# Nanobody variants against a Clostridium tetratricopeptide repeat protein

The starting design is a 123-residue nanobody that sits on a largely helical, acidic face of a tetratricopeptide repeat protein from Clostridium. All structures and effects on binding are computational predictions about the interface, not measurements.

Target sequence: MGFLLNNDGENDFLLADTYSKDDIFWITLRGLISKGKIDEAEDMLFKEAEKNPSMEIYEIGEKMYSLLANKSEEELKKYNFSKEEIDLGLEDLKRLIDKHSL

Starting design: QLQLVETGGGLVKPGGSLRLSCVVSGFISLKRPWAWVRQAPGKELEWVSTIWILFGEIYYEDSVRGRFTISTDNAKNTLYLQMSSLKPEDTAVYYCARSGGSDYYDIEYFDPWGQGTQVTVSS

Predicted structure:
């Protein structure tokens, strides 16, 4: 498996025509979370939501926070995160998307 | 593990200025708000200021508005509090903290915290 994304996403090249840009974005977020880089994944999600507000980005956010919700409190605290921050993160994401999409 | 370290406190005369620094051992997340809180002798913790970089939002407690300025230098992973027109009432230990996300002023949800730096405003 692999993918290629180049230079601000202007490159239309996708692996085997089986992955959309949203799929690649999700894979990137999941990779950051697997490395314990939860704050970086959140920043990436929220920057994208600000730039391109959409229901699709909100749905990716729901997937990311669902992945985090499946982790124990002990594991989340190791990376300076908590279960309370999951619900608040979803609220913040919806607020950001609603603020920028009219 | 994320750690926050404050520096820049000291003794200053009324009307003087100080700049506090808070060095963050990780990175300063744009999504999470960052705050200054203070505790005067014998008093409870008092929220001072919050910056929320992603939303471009900066908030101040009323008693410091116009005198204090919160800012960041993300290249140095540093949060600042520029204090001017200092008054004896500003004497306190000043802490930096990251907001846990509920409200930008609700210190109950702040985590982690720095160890604090003493500011004393006295003649």
């Amino acid at each position: 498996m692999g993918f290629l994304l180049n230079n601000d996403g202007e490159n239309d090249f996708l692996l085997a025509d089986t992955y959309s840009k949203d799929d690649i974005f999700w894979i990137t977020l999941r990779g950051l979370i697997s490395k314990g880089k939860i704050d970086e994944a959140e920043d990436m999600l929220f920057k994208e939501a600000e730039k391109n507000p959409s229901m699709e980005i909100y749905e990716i956010g729901e997937k990311m926070y669902s992945l985090l919700a499946n982790k124990s409190e002990e594991e989340l605290k190791k990376y300076n995160f908590s279960k309370e921050e999951i619900d608040l993160g979803l609220e913040d994401l919806k607020r950001l998307i609603d603020k920028h999409s009219l | 593990q994320l750690q926050l370290v404050e520096t820049g406190g000291g003794l200053v005369k009324p009307g003087g200025s100080l700049r506090l620094s808070c060095v963050v051992s990780g990175f300063i997340s744009l999504k999470r708000p960052w705050a200054w809180v203070r505790q005067a002798p014998g008093k409870e913790l008092e929220w001072v200021s919050t910056i929320w970089i992603l939303f471009g939002e900066i908030y101040y407690e009323d008693s410091v508005r116009g005198r204090f300025t919160i800012s960041t230098d993300n290249a140095k992973n540093t949060l600042y509090l520029q204090m001017s027109s200092l008054k004896p009432e500003d004497t306190a230990v000043y802490y930096c903290a990251r907001s846990g996300g509920s409200d930008y002023y609700d210190i109950e949800y702040f985590d982690p915290w720095g160890q604090g730096t003493q500011v004393t405003v006295s003649s």

Numbering is sequential along each chain and follows no antibody scheme. The binder's CDR1 loop lies against target D39, E40, E42, D43, F46 and K47, and reaches E85 and D92. CDR2 rests on target F46, D92, R95 and L96, while CDR3 meets target D39, N80 and E85. Each step applies its swaps to the running best, initially the starting design.

## 1. F55Y

Binder F55, in CDR2, rests against target L96. The grip of the F55Y variant on the target is predicted to loosen, and the swap is dropped. No reliable pose emerges, but the added hydroxyl may be poorly suited to a nonpolar contact.

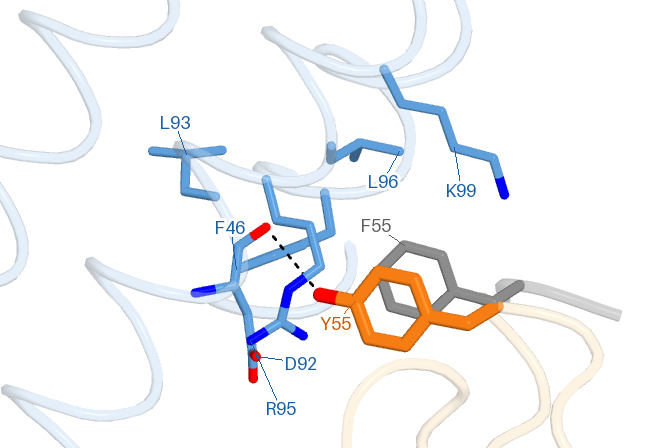
F55Y near target F46, R95 and L96, with the old side chain gray, the new one orange and target residues blue. Here and below, any dashes link polar atoms that lie close in one sampled model; the text follows the consensus of the predictions, so the two can differ.

## 2. K31W/R32N

In CDR1, binder K31 forms salt bridges with target E42 and D92, and binder R32 with target D39, E42 and E85. Evaluated computationally, K31W/R32N hurts binding badly and is dropped. The variant cannot be placed with confidence. Removing positive charge from an acidic patch is a plausible cause, though the swaps cannot be judged separately.

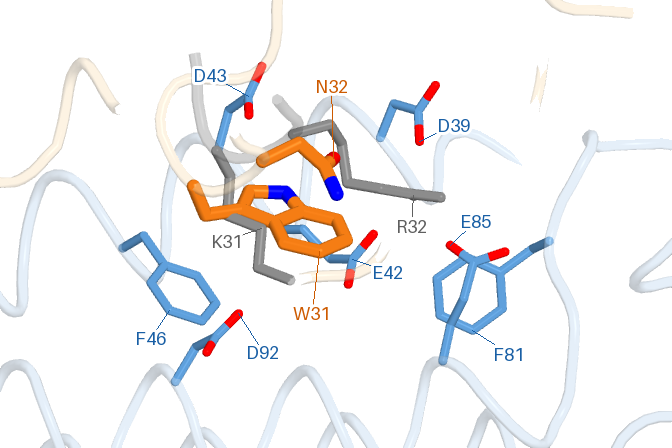
K31W/R32N with target D39, E42, E85 and D92.

## 3. L30S

Binder L30, in CDR1, leans on target K47 and hydrogen-bonds to D43 through its backbone. L30S seems to leave predicted affinity about intact, so leucine stays. Serine keeps the backbone bond and trades the K47 contact for a side-chain hydrogen bond to D43, an exchange that may roughly balance.

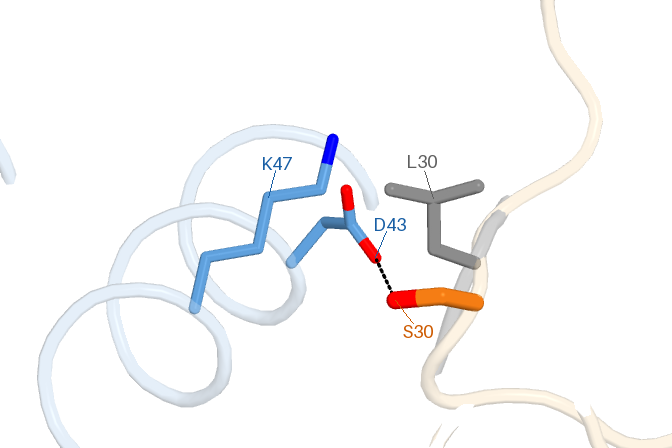
L30S beside target D43 and K47.

## 4. R32Y

Binder R32 pairs its charge with target D39, E42 and E85. R32Y probably makes little difference to modelled binding and is not retained. Tyrosine hydrogen-bonds to target E42 and E85. Binder L30 and F55 gain packing, while binder K31 loses its backbone bond to target D43. A neutral donor long enough to reach the acids can apparently stand in for arginine.

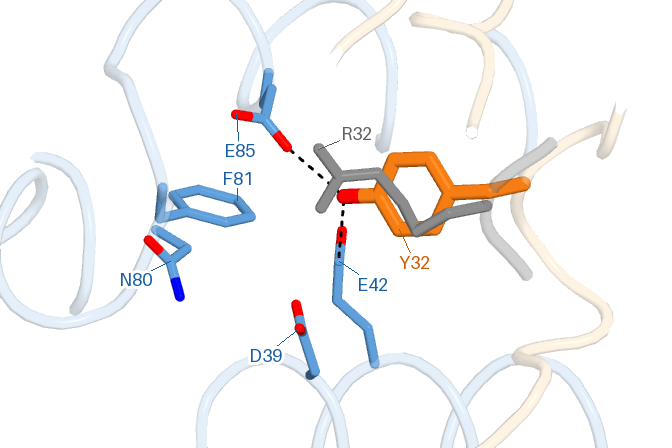
R32Y facing target D39, E42 and E85.

## 5. G100K

Binder G100, in CDR3, only grazes target E85 and L88. With G100K, affinity is expected to increase greatly, and the variant becomes the running best. Lysine forms a salt bridge with target E84 and lies along E85, while binder E57 gains a salt bridge with target K99. The gain likely comes from placing a positive charge beside an acid that glycine could not reach.

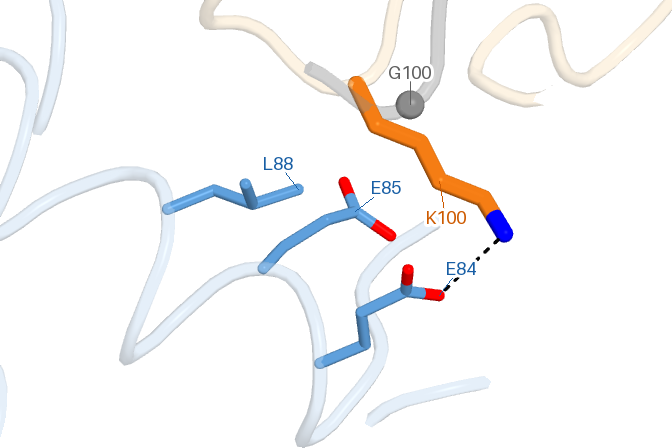
G100K with target E84, E85 and L88.

## 6. L54V/F55E

In CDR2, binder L54 contacts target F46, and binder F55 contacts target L96. The predicted grip of the L54V/F55E variant loosens sharply, and the pair is discarded. Its pose is uncertain. Shortening one hydrophobic side chain and making its neighbour acidic may undo the loop's nonpolar packing.

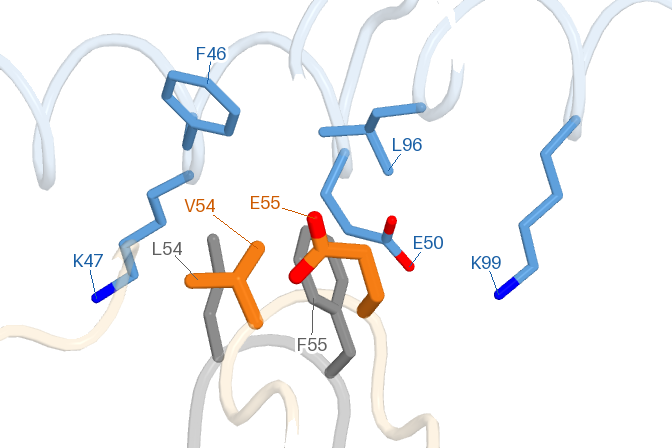
L54V/F55E near target F46, L96 and K99.

## 7. R32K

In the running best, binder R32 forms salt bridges with target E42 and E85. In the computed evaluation, R32K neither clearly helps nor hurts binding, so arginine remains. Lysine keeps these bridges and also reaches target D39, although binder E57 loses its link to target K99. Either long, basic side chain appears to suit this acidic cluster.

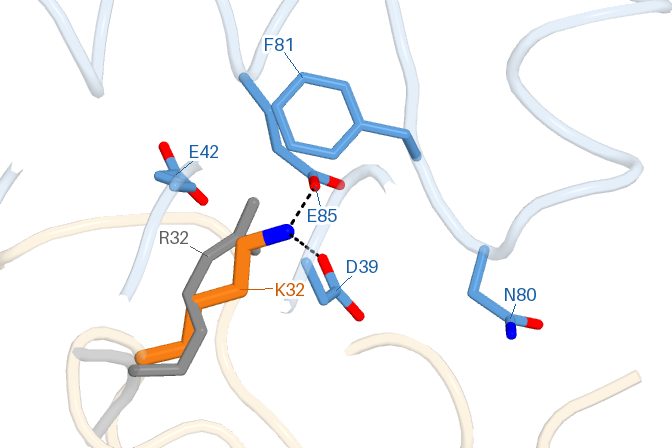
R32K among target D39, E42 and E85.

## 8. S29Y/L54W

Binder S29, in CDR1, hydrogen-bonds to target D43, and binder L54 sits against target F46. S29Y/L54W seems to diminish predicted affinity severely and is set aside. No dependable pose is found. Both swaps add large rings, so crowding at either site is possible.

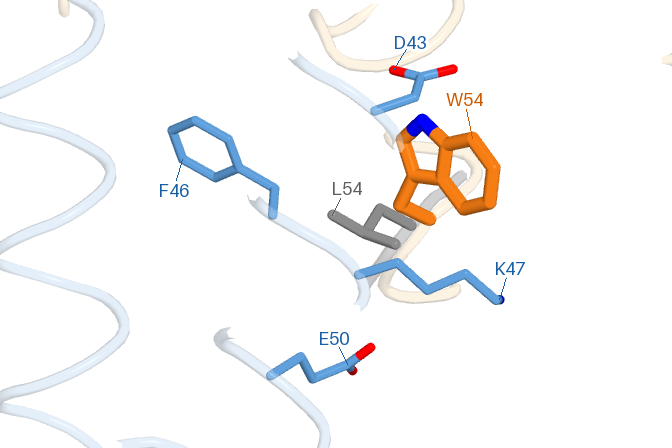
L54W, overlaid on the earlier design's pose, with target D43, F46, K47 and E50.

## 9. K31E/S102D

Binder K31 lies against target E42 and F46 and forms a salt bridge with D92. Binder S102, in CDR3, lightly brushes target L88, E91, D92 and R95. K31E/S102D is predicted to impair binding heavily and is dropped. The new contacts are unresolved, but both swaps put negative charge near target acids, making repulsion likely.

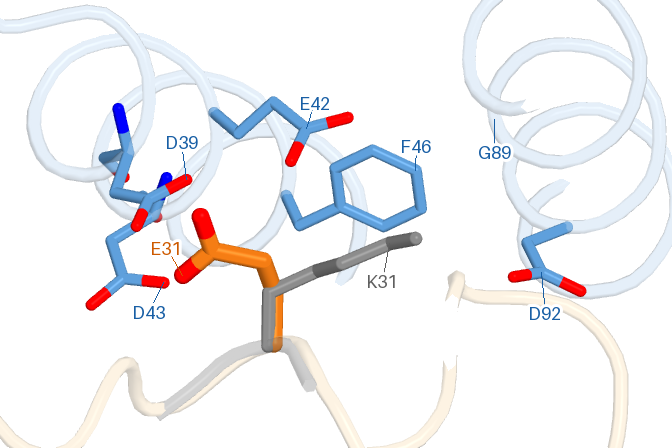
K31E, overlaid on the earlier design's pose, with target E42, D43, F46 and D92.

## 10. L30S/K100R

Binder L30 touches target D43, and binder K100 pairs with target E84. With L30S/K100R, affinity is expected to decrease, so the running best stands. Serine adds a hydrogen bond to target D43. Arginine still lies along target E85 but makes no bridge to E84, and binder E57 and R98 also lose salt bridges while K31 gains one. Since L30S alone is about neutral in step 3, the likelier cause is that arginine fits position 100 less well despite its charge.

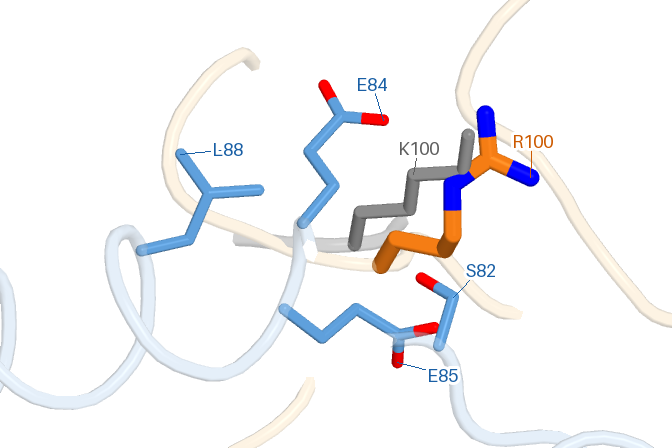
K100R near target S82, E84, E85 and L88.

## 11. L30V/I53M

Binder L30 meets target D43 through packing and a backbone hydrogen bond, whereas binder I53, in CDR2, has no lasting target contact. The grip of the L30V/I53M variant is predicted to tighten, making it the running best. Valine keeps the backbone bond and rests on target K47, while methionine also lacks a steady contact. Binder K31 regains its bridge to target E42, and binder E57 loses its bridge to target K99. The loops may settle more favorably, but neither swap can be credited alone.

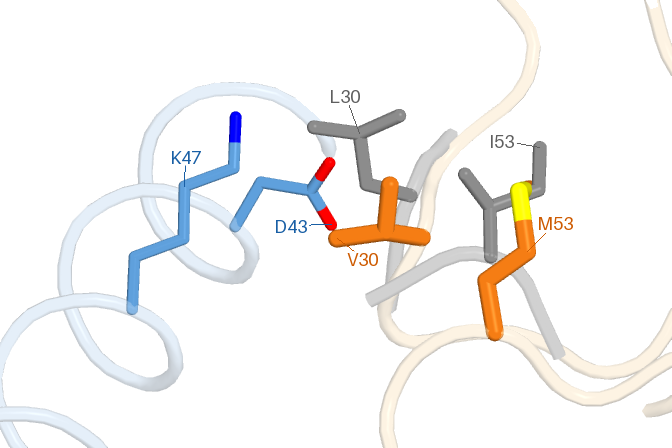
L30V/I53M with target D43 and K47.

## 12. F27L/K100N

Binder F27, in CDR1, covers target D39, E40 and D43, and binder K100 bridges to target E84. Evaluated computationally, F27L/K100N hurts binding greatly and is discarded. Leucine touches the same residues as phenylalanine, while asparagine keeps only the contact with target E85. Binder K31 also loses its bridge to target E42. The missing charge pairs could explain the drop, although a contribution from F27L cannot be excluded.

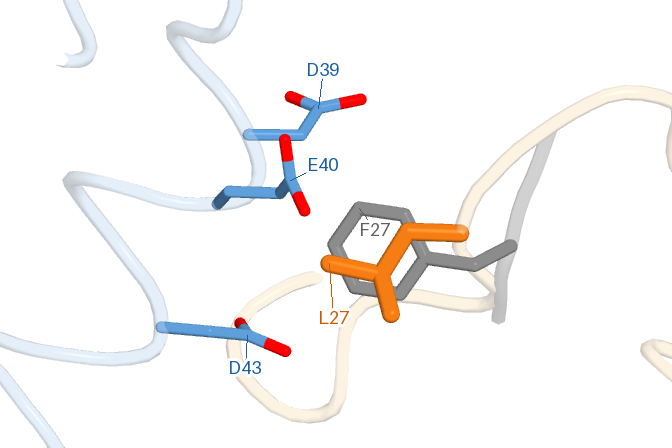
F27L against target D39, E40 and D43.

## 13. K31F/R98N

Binder K31 pairs with target E42 and D92. Binder R98, in CDR3, pairs with target D39 and hydrogen-bonds to the backbone of N80. K31F/R98N seems to diminish computed affinity sharply and is not kept. No trustworthy pose results, but as in step 2, the combined loss of positive charge is a reasonable suspect.

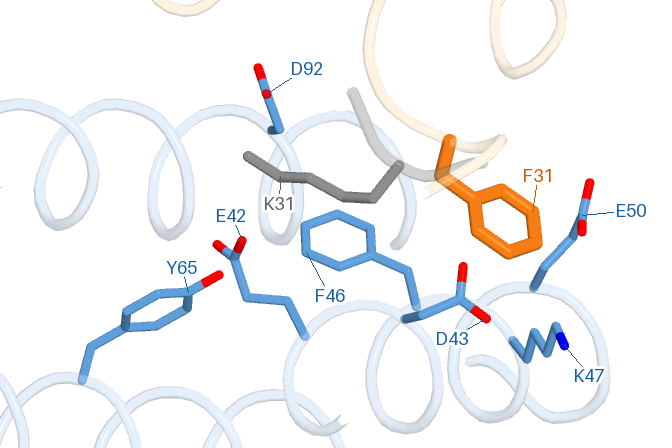
K31F with target E42, D43, F46 and D92.

## 14. R32G/Y109V

Binder R32 bridges to target E42 and E85, and binder Y109, in CDR3, rests on target E84 and L88. R32G/Y109V is predicted to impair binding severely and is dropped. Neither new residue holds a steady target contact, and binder K31 loses its bridge to target E42 and its backbone bond to D43. Both replacements are probably too short to span the interface.

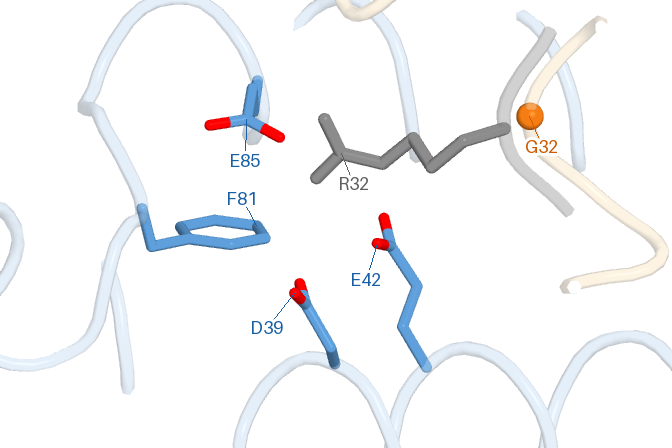
R32G near target D39, E42, F81 and E85.

## 15. K31D

Binder K31 lies against target F46, with its charge shared between target E42 and D92. With K31D, affinity is expected to decrease steeply, so lysine stays. Although the pose is unresolved, this single swap isolates position 31. A short, acidic side chain presumably forfeits the salt bridges and repels the former partners, consistent with the losses in steps 2, 9 and 13, which also remove this lysine.

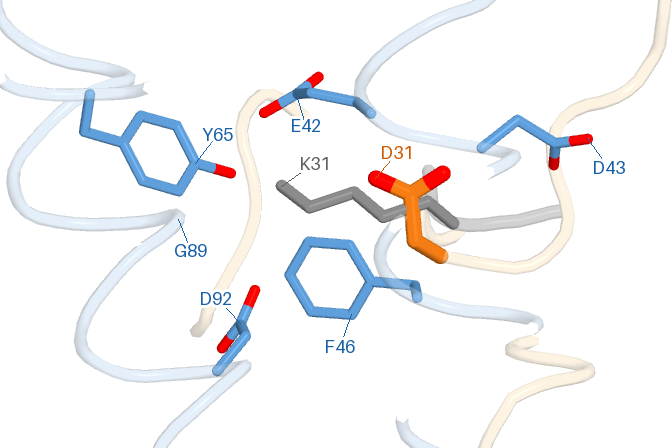
K31D among target E42, D43, F46 and D92.

## 16. L54I

Binder L54 now contacts target F46 and L96. The modelled grip of the L54I variant tightens, and it becomes the running best. Isoleucine keeps those contacts and adds target K47 and E50. Binder R32 gains a bridge to target D39, binder F55 gains packing against target D92, and binder K31 loses its packing there. Moving the branch point without changing size likely gives a closer fit around target F46.

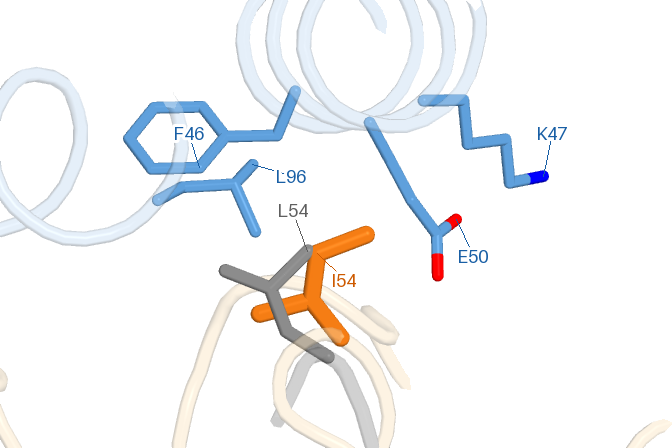
L54I with target F46, K47, E50 and L96.

## 17. F27R

The ring of binder F27 lies across target D39, E40 and D43. In the computed evaluation, F27R neither clearly helps nor hurts binding, and phenylalanine stays. Arginine forms salt bridges with target D39 and D43, but binder R32 and R98 both lose theirs to D39. The new charge may simply compete for an acid that already has partners.

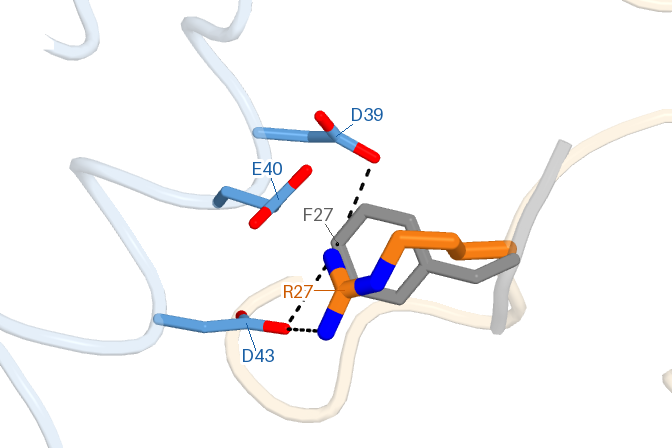
F27R beside target D39, E40 and D43.

## 18. I54P/E57F

Binder I54 nestles among target F46, K47, E50 and L96, and binder E57, also in CDR2, pairs with target R95. I54P/E57F seems to diminish predicted affinity greatly and is discarded. The variant has no well-defined placement. Proline may distort the loop, and phenylalanine cannot keep the salt bridge, so either swap could be responsible.

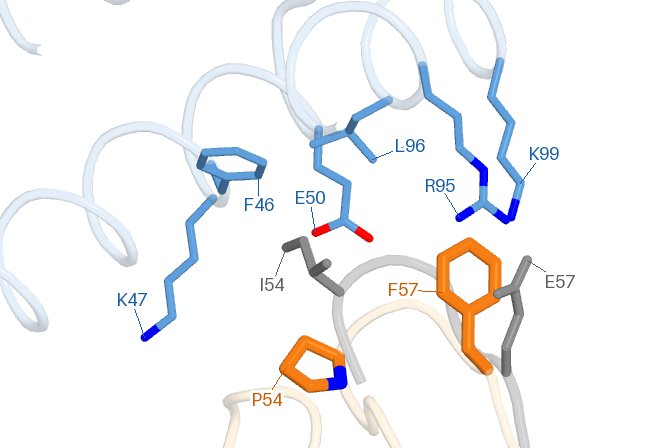
I54P/E57F, overlaid on the earlier design's pose, with target F46, E50, R95 and L96.

## The overall best design

The best design comes from step 16 and carries L30V/I53M/L54I/G100K. It is predicted to bind far better than the start, and its interface is modelled with confidence.

Final design: QLQLVETGGGLVKPGGSLRLSCVVSGFISVKRPWAWVRQAPGKELEWVSTIWMIFGEIYYEDSVRGRFTISTDNAKNTLYLQMSSLKPEDTAVYYCARSKGSDYYDIEYFDPWGQGTQVTVSS

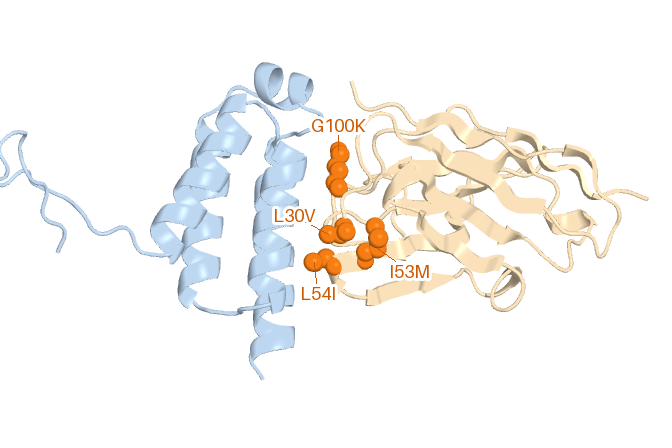
The whole final complex, with the target pale blue, the binder pale orange and the side chains changed from the start as orange spheres.

## What this target wants from a binder

The predictions favor long, positively charged side chains placed to meet particular target acids. The clearest cases are binder K31, against target E42 and D92, and binder K100, against target E84. Binder position 32 accepts arginine, lysine or tyrosine, all of which reach target E42 and E85. Binder R98 holds target D39 and N80, though it is never changed alone. Extra charge at binder position 27 brings no clear predicted gain.

Around target F46 and L96, the predictions favor closely fitting hydrophobic residues, with isoleucine over leucine at binder position 54 and phenylalanine over tyrosine at 55. Binder V30 and M53 are supported only as a pair.

The predictions argue most directly against an acid at binder position 31. With less certainty, because the evidence comes from paired swaps, they also disfavor aromatics at 31, short residues at 32 or 109, arginine or asparagine at 100, acids at 55 or 102, and valine, tryptophan or proline at 54.